# A minibinder on the surface of an isoprenoid pathway enzyme

The binder studied here covers two neighbouring features of 2-C-methyl-D-erythritol 2,4-cyclodiphosphate synthase from Haemophilus ducreyi: a loop near the start of the chain, and the beginning of a helix with the residues leading into it. All structures and outcomes below are model predictions, and none comes from an experiment.

Target sequence: MIRIGHGFDVHAFGEKRPLIIGGVTIPYHTGFIAHSDGDVALHALTDALLGAAALGDIGKLFPDTDQQYKNIDSRKLLIEAYRQVQTKGYQISNIDITIIAQAPKMRPHIDNMRQLIANDLNCDIDQINIKATTTEKLGFTGRGEGIACEAVALLSKKTV

Starting binder, 64 residues: QRYTDEEMRALLARYLAEGDEDKLIGIAAIYIENGGDVEVVRRYARRMKDEEDKRYMLAWVASR

Predicted complex (target, then binder):
Amino acid sequence: MIRIGHGFDVHAFGEKRPLIIGGVTIPYHTGFIAHSDGDVALHALTDALLGAAALGDIGKLFPDTDQQYKNIDSRKLLIEAYRQVQTKGYQISNIDITIIAQAPKMRPHIDNMRQLIANDLNCDIDQINIKATTTEKLGFTGRGEGIACEAVALLSKKTV
Amino acid sequence: QRYTDEEMRALLARYLAEGDEDKLIGIAAIYIENGGDVEVVRRYARRMKDEEDKRYMLAWVASR
């Protein structure tokens, strides 16, 4: 049995904090406005995993109203979400992530993101693809107002 | 952490010598995040060939 999930997240720039995407601190003059660390890629991936397992979304599992999640490292959310996916009897087949950003460059950081995610999910780096694109200076991403991210996750039934 | 401090310094030197500025930027970001010496990164950034990459890296290390 194969299951598919999709996640989408957007964060605006505007706070003086580290810019964190895919678990990696990326050099930039601004971070995201967010309640957590604002990791748009890990949030999208978390939603994709939860969606594929029919476990709802990140907001259901980790409500903003719960103070234990304020400023939390999004890698911890990802790990816990995947633990629940595995408890339902599923495992990752593969993951594909698209980061939509005009700036900063993502290419220098993609392999590090893939390694961190593979380590966190205890899977092979070859199961994790990440790519980046601009919107050709169009729209809010093209104006540099924020970054959007999409993730797709394919799950398979765990073999006993 | 994936690399020791000594391994990261070796990768900085290797990627500069190879002219792979994307990999240089990537490992430099990890090095600083792990408490690496900002002056080491500044020295490598000044030797970068792409002017946009150099400006980006120098501005970043100045803001640290």
């Amino acid at each position: 049995m194969i299951r598919i999930g999709h996640g989408f997240d957007v964060h605006a720039f505007g706070e003086k904090r580290p810019l964190i995407i895919g678990g990696v601190t990326i050099p930039y003059h601004t971070g995201f406005i967010a309640h957590s660390d604002g990791d748009v890629a890990l949030h999208a991936l978390t939603d994709a995993l939860l969606g594929a397992a029919a476990l709802g979304d990140i907001g259901k599992l980790f409500p903003d109203t719960d103070q234990q999640y304020k400023n939390i490292d999004s890698r911890k959310l990802l790990i816990e979400a995947y633990r629940q996916v595995q408890t339902k009897g599923y495992q990752i087949s593969n993951i594909d992530i698209t980061i939509i950003a005009q700036a900063p460059k993502m290419r220098p950081h993609i392999d590090n993101m893939r390694q961190l995610i593979a380590n966190d999910l205890n899977c092979d780096i070859d199961q994790i693809n990440i790519k980046a694109t601009t919107t050709e200076k169009l729209g809010f991403t093209g104006r540099g107002e924020g970054i959007a991210c999409e993730a797709v996750a394919l799950l398979s039934k765990k073999t006993v | 952490q994936r690399y020791t401090d000594e391994e990261m310094r070796a990768l900085l030197a290797r990627y500069l010598a190879e002219g792979d500025e994307d990999k240089l930027i990537g490992i430099a970001a990890i090095y600083i995040e792990n408490g690496g010496d900002v002056e080491v990164v500044r020295r490598y950034a000044r030797r970068m060939k792409d002017e946009e990459d150099k400006r980006y890296m120098l501005a970043w290390v100045a803001s640290r």

From the binder's helix 2, Asp22 forms salt bridges with target Lys105 and Arg107, Ile25 rests on Pro108, Ala29 on Pro27 and Ile30 on Asn112, while Glu33 hydrogen bonds to Thr25. From helix 4, Asp53 pairs with target Lys105, and Tyr56 and Trp60 lie against Pro27.

Every mutation is in the binder. Each design is built on and compared with the best so far, called the reference, which is initially the starting binder.

## Design 1: A29G

In the A29G variant, predicted recognition of the target is about equal to that of the reference. Ala29 rests its methyl group on target Pro27, whereas glycine only grazes Pro27 and Thr25. The methyl therefore seems to contribute little. The reference keeps alanine.

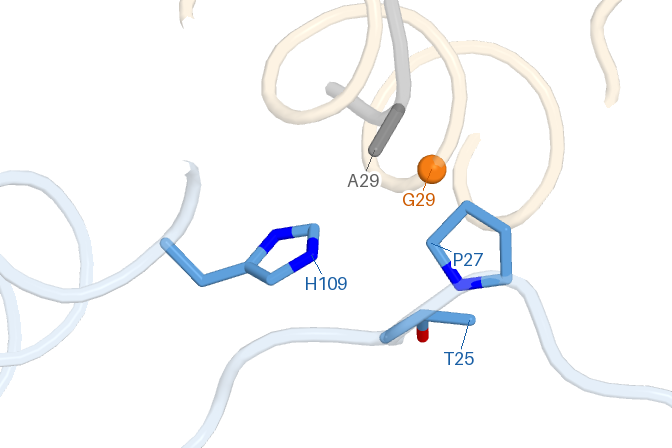
A29G beside target Thr25, Pro27 and His109, with the old side chain in gray, the new in orange and target residues in blue. Throughout, dashed lines are the polar contacts of just the one model drawn; the text goes by what most predictions agree on, which may be fewer bonds.

## Design 2: D22E+I25Y+G26L

With D22E+I25Y+G26L, predicted affinity decreases relative to the reference, and the binder cannot be placed reliably. All three positions face target Pro108, and all three side chains grow. Crowding is plausible, particularly where leucine replaces Gly26 close to target His109 and Asn112, but no single mutation can be blamed. None is kept.

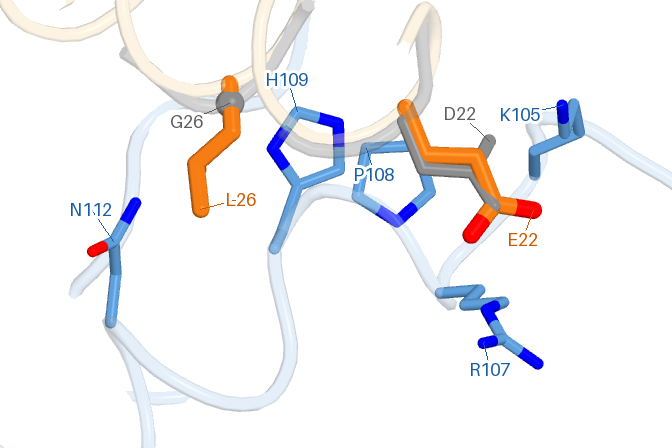
D22E and G26L, laid onto the reference pose, near target Lys105, Arg107, Pro108, His109 and Asn112.

## Design 3: D22M+G26V+Y56W

For D22M+G26V+Y56W, predicted binding stays about level, although the pose changes. Met22 lacks the charge that pairs Asp22 with target Lys105 and Arg107, and lies instead against Lys16, His29 and Thr30. Val26 meets target Pro27, while Trp56 leaves the tyrosine's site at Pro27 and Pro104 for Arg17 and Pro18. A tie in a different pose does not show that the original interface tolerates these mutations. The reference stands.

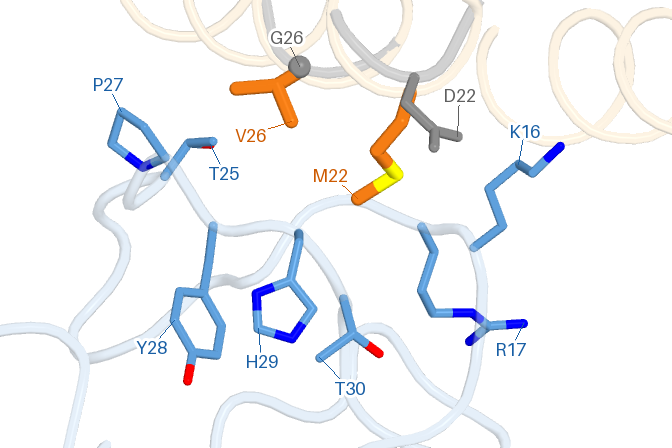
D22M and G26V, with the old binder laid onto the new pose, near target Lys16, Pro27, His29 and Thr30.

## Design 4: I30L

In the I30L variant, the binder's modelled hold on the target is stronger. Ile30 sits against target Asn112, which leucine only brushes, so the contacts do not explain the gain. Leucine generally suits a helix better than the β-branched isoleucine and may steady helix 2. This design becomes the reference.

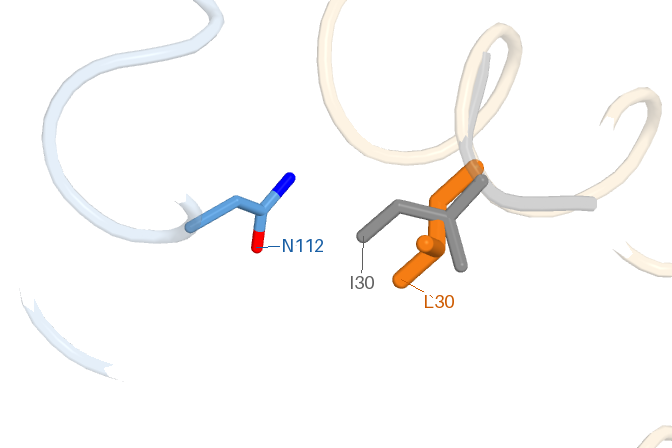
I30L beside target Asn112.

## Design 5: Q1I+R2F+Y3E+D53S

The Q1I+R2F+Y3E+D53S binder is predicted to be far looser than the reference and has no dependable pose. In the reference, Gln1 touches target Gln115, while Arg2 and Tyr3 make no lasting contact. Serine cannot reproduce the salt bridge from Asp53 to target Lys105, which is one possible cause, but the rewritten N terminus could also disturb the binder. All four mutations are dropped.

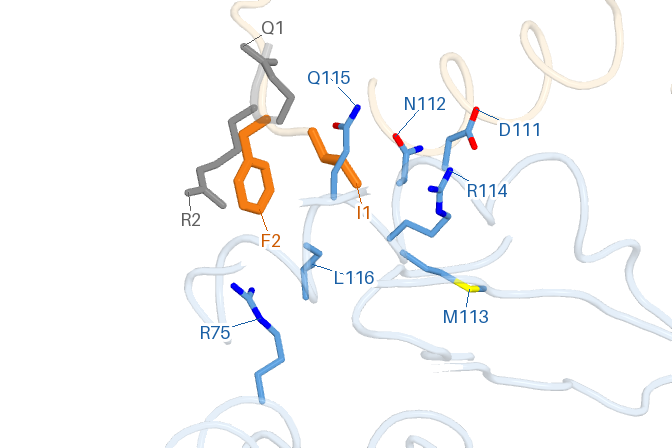
Q1I and R2F, laid onto the reference pose, near target Asn112, Arg114 and Gln115.

## Design 6: A29S

With A29S, computed recognition of the target is much the same as in the reference. Serine leans on target Pro27 just as alanine does, and its hydroxyl gains no hydrogen bond to the target here. Together with A29G, this suggests that small residues are largely interchangeable at this position. The reference is unchanged.

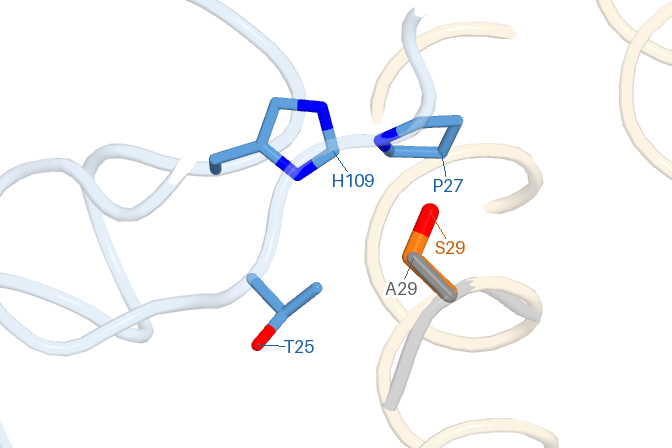
A29S beside target Thr25, Pro27 and His109.

## Design 7: E33L

The E33L mutation lowers predicted affinity. In the current reference, Glu33 lies against target Thr25, though without the hydrogen bond of the starting model, and leucine hardly reaches that residue. A longer side chain with a polar tip probably suits the threonine better than a branched hydrocarbon does. Glutamate stays.

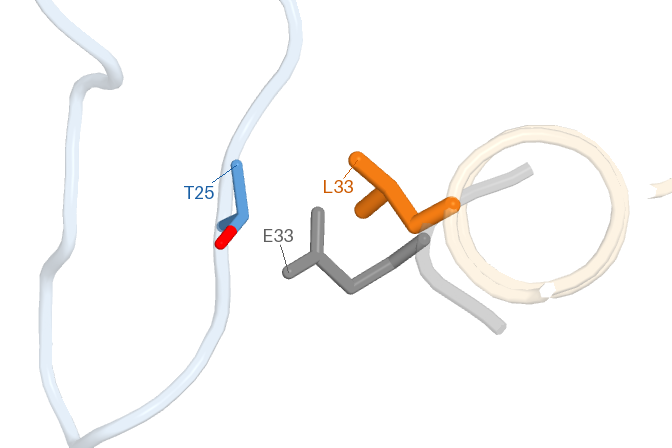
E33L beside target Thr25.

## Design 8: D22S+G26D+E33R+D53N

For D22S+G26D+E33R+D53N, predicted binding drops sharply, and no trustworthy pose emerges. Replacing Asp22 and Asp53 removes the charges that pair with target Lys105 and Arg107. At the same time, a carboxylate enters the narrow space by target Pro108, and the charge beside Thr25 is reversed. Any of these could contribute, and the set is discarded.

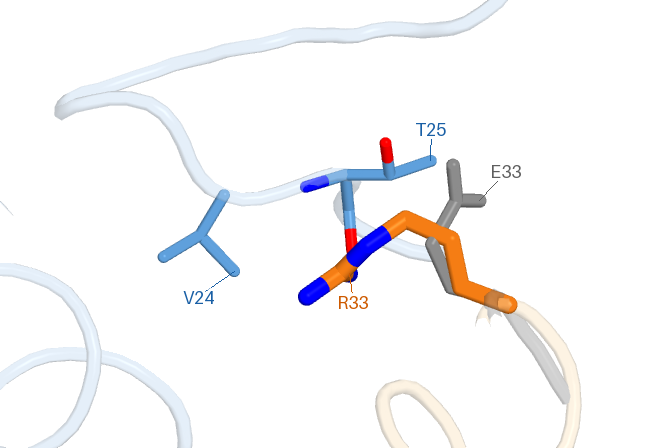
E33R, laid onto the reference pose, beside target Val24 and Thr25.

## Design 9: Q1N+D22S+I25K+L30H

In the Q1N+D22S+I25K+L30H variant, the predicted hold is much weaker, and the binder's position is uncertain. Ser22 cannot form salt bridges, and lysine replaces the nonpolar Ile25 at target Pro108, bringing positive charge toward Lys105 and Arg107. Repulsion is a reasonable guess, although the mutations near target Gln115 and Asn112 cloud the attribution. Nothing is carried forward.

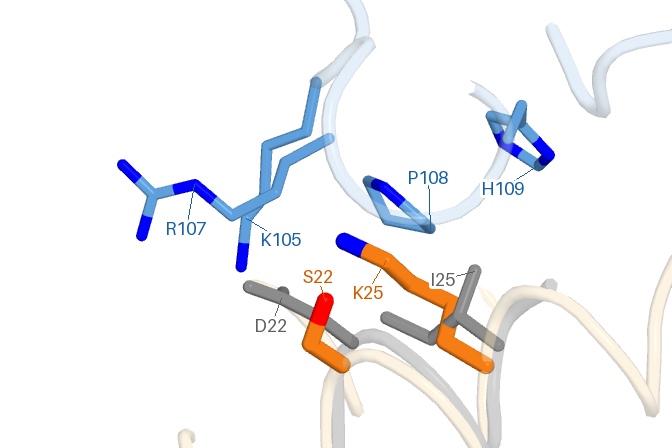
D22S and I25K, laid onto the reference pose, near target Lys105, Arg107, Pro108 and His109.

## Design 10: Q1N

With Q1N alone, the binder is predicted to be on par with the reference. The shorter asparagine loses the contact that Gln1 makes with target Gln115, at no evident cost. This points to the other mutations as the likelier causes of the loss in design 9. The reference retains Gln1.

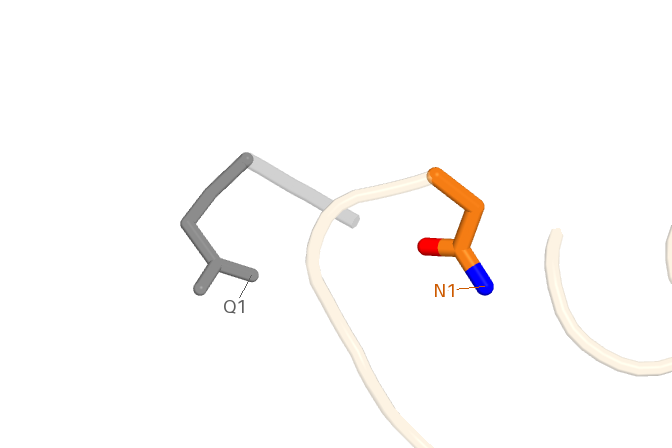
Q1N, with the old binder laid onto the new pose and no target residue close enough to be drawn.

## Design 11: W60M

In the W60M variant, predicted recognition is far poorer than in the reference, and no convincing pose is found. Trp60 rests on target Pro27, and a broad aromatic face is a good partner for a proline ring. Methionine is also hydrophobic, but it is narrow and flexible. Because the mutation is made alone, it suggests that greasiness is not enough here. Tryptophan stays.

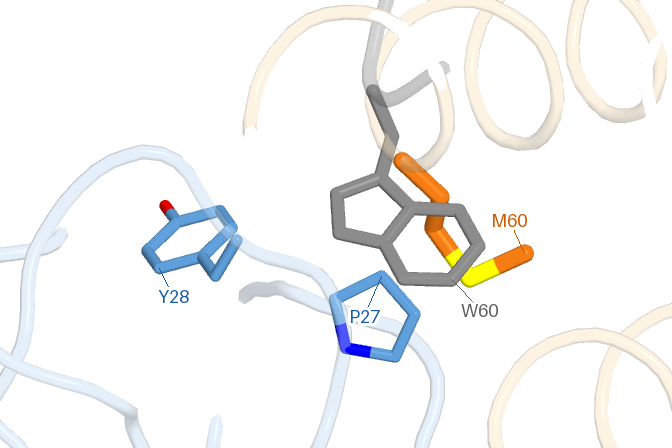
W60M, laid onto the reference pose, beside target Pro27 and Tyr28.

## Design 12: A29S+Y56V+S63M

The combination A29S+Y56V+S63M raises predicted affinity. Ser29 still touches target Pro27 and now hydrogen bonds to the backbone of Thr25. Val56 only skims Pro27, giving up the tyrosine's hydrogen bond to that residue's backbone and its contact with Pro104, but the binder's Met57 now meets Pro27. Met63 reaches target His29, where Ser63 has no steady partner.

Since A29S alone is neutral, the gain seems to need one or both helix 4 mutations, perhaps because they let the binder settle differently on the loop. All three enter the reference.

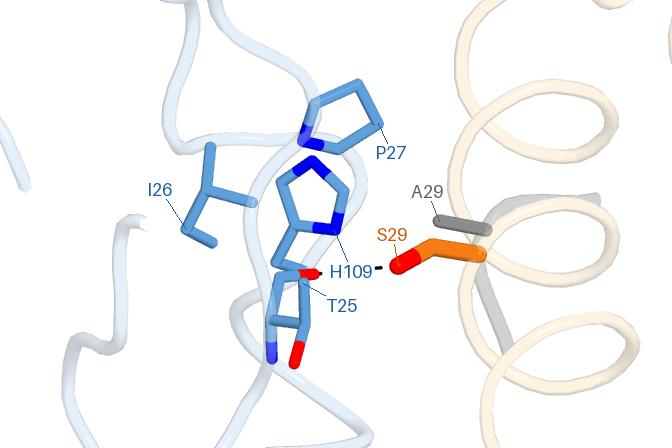
A29S beside target Thr25, Ile26, Pro27 and His109.

## Design 13: A59E

With A59E, predicted binding goes up. Ala59 has no lasting target contact, while the longer glutamate lies against target His29, without a modelled salt bridge. On helix 2, the backbone of Gly26 also gains a hydrogen bond to target Asn112, so part of the benefit may come from a small adjustment across the interface. This design is the new reference.

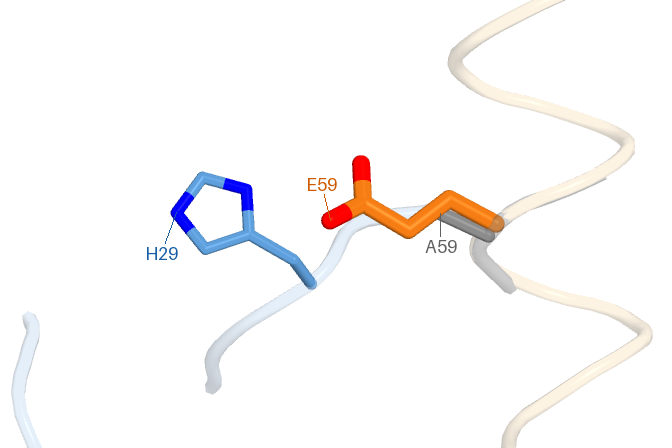
A59E beside target His29.

## Design 14: D22Y

In the D22Y variant, the modelled hold is weaker. In the reference, Asp22 forms a salt bridge with target Lys105 and touches Pro108. Tyrosine lies against both, and against Arg107, but carries no charge. In this pose, added contact apparently cannot replace the ion pair. Aspartate is retained.

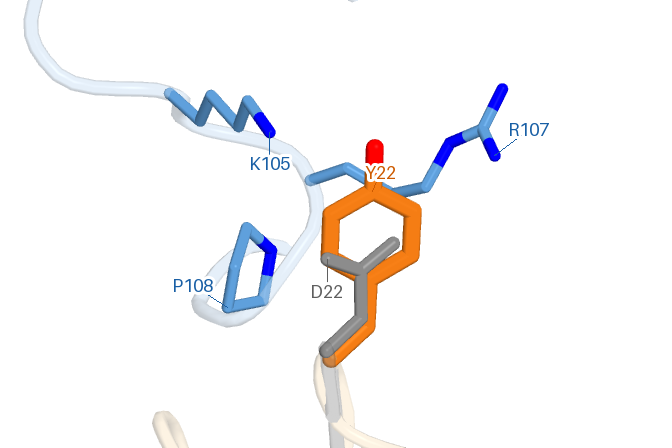
D22Y beside target Lys105, Arg107 and Pro108.

## Design 15: D22T+G26V+S29P+M63A

The D22T+G26V+S29P+M63A binder is expected to be much looser than the reference. Thr22 touches target Pro108 but loses the Lys105 salt bridge. Val26 presses on Pro108 and loses the backbone hydrogen bond to Asn112. Pro29 contacts target Thr25 and Pro27 without serine's hydrogen bond, and may distort helix 2. Ala63 still meets target His29.

Elsewhere, binder Ile25 shifts from Pro108 to Pro27, Asp50 pairs with Lys105, and Trp60 touches Tyr28. These new contacts seem not to repay the lost polar ones, and the reference stands.

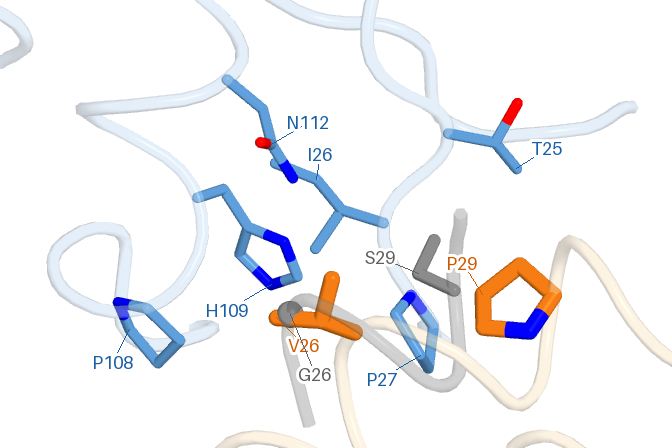
S29P and G26V near target Thr25, Pro27, Pro108 and Asn112.

## Design 16: R46E

With R46E, predicted recognition matches that of the reference. Position 46 lies on helix 3, and neither arginine nor glutamate contacts the target steadily from there. Extra negative charge appears to bring no benefit at this distance from the interface. The mutation is not kept.

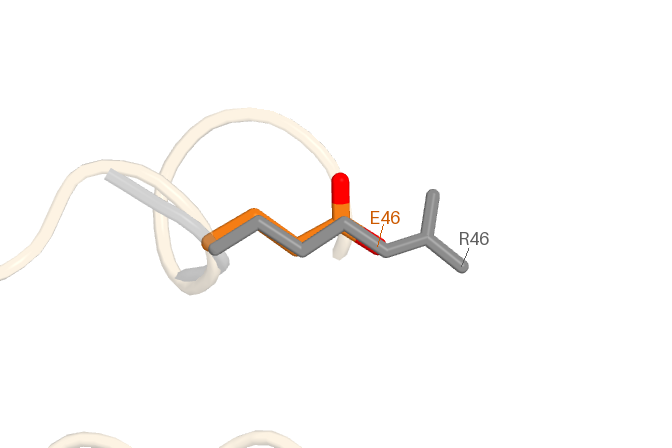
R46E, with no target residue close enough to be drawn.

## Design 17: D5Y+I27M+E33Q+R64L

For D5Y+I27M+E33Q+R64L, predicted affinity increases over the reference. Glu33 in this reference hydrogen bonds to target Thr25, whereas Gln33 bonds to the backbone of Gly23 and Thr25 and lies against Val24 and Thr25. An amide can donate hydrogen bonds to backbone carbonyls, which a charged carboxylate cannot.

Positions 5, 27 and 64 have no steady target contact before or after. E33Q is thus the most visible explanation, but it is not isolated, and the others may act through the binder's fold. All four are carried forward.

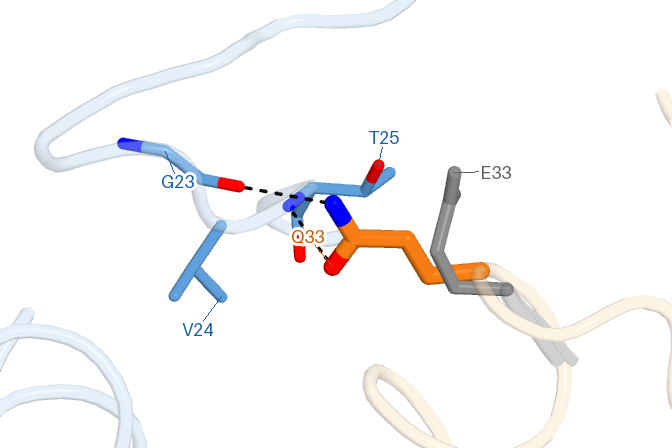
E33Q beside target Gly23, Val24 and Thr25.

## The resulting binder

Design 17 is the best overall. It carries D5Y+I27M+A29S+I30L+E33Q+Y56V+A59E+S63M+R64L, has a confidently modelled interface, and is predicted to bind far better than the starting binder.

Final sequence: QRYTYEEMRALLARYLAEGDEDKLIGMASLYIQNGGDVEVVRRYARRMKDEEDKRVMLEWVAML

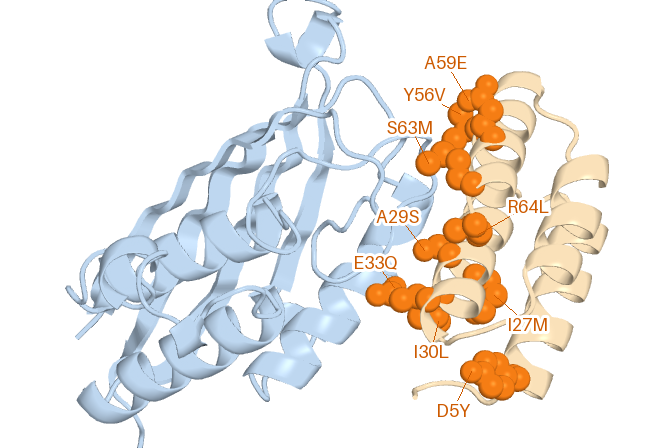
The final complex, with the target in pale blue, the binder in pale orange and side chains that differ from the start as orange spheres.

## What this target wants from a binder

Along the target's loop, the predictions favor nonpolar cover for Pro27, supplied by binder Trp60 and Met57, and hydrogen bonds to the backbone, supplied by a small Ser29 and a longer, polar Gln33. Met63 extends the interface to target His29. Glutamate at position 59 and leucine at 30 each help as single mutations, though neither is among the final model's main contacts.

Around the target's helix, the predictions favor the acidic Asp22 facing Lys105 and Arg107, with Asp53 also pairing with Lys105. Nonpolar Ile25 covers Pro108, and Gly26 bonds to Asn112 through its backbone. The case for positions 25, 26 and 53 is less direct, because they are only mutated alongside others.

The clearest things to avoid are methionine in place of Trp60, tyrosine in place of Asp22 and leucine at position 33. Larger residues at 26, lysine at 25 and proline at 29 also call for caution, since every design containing one either fares worse or merely ties in a different pose.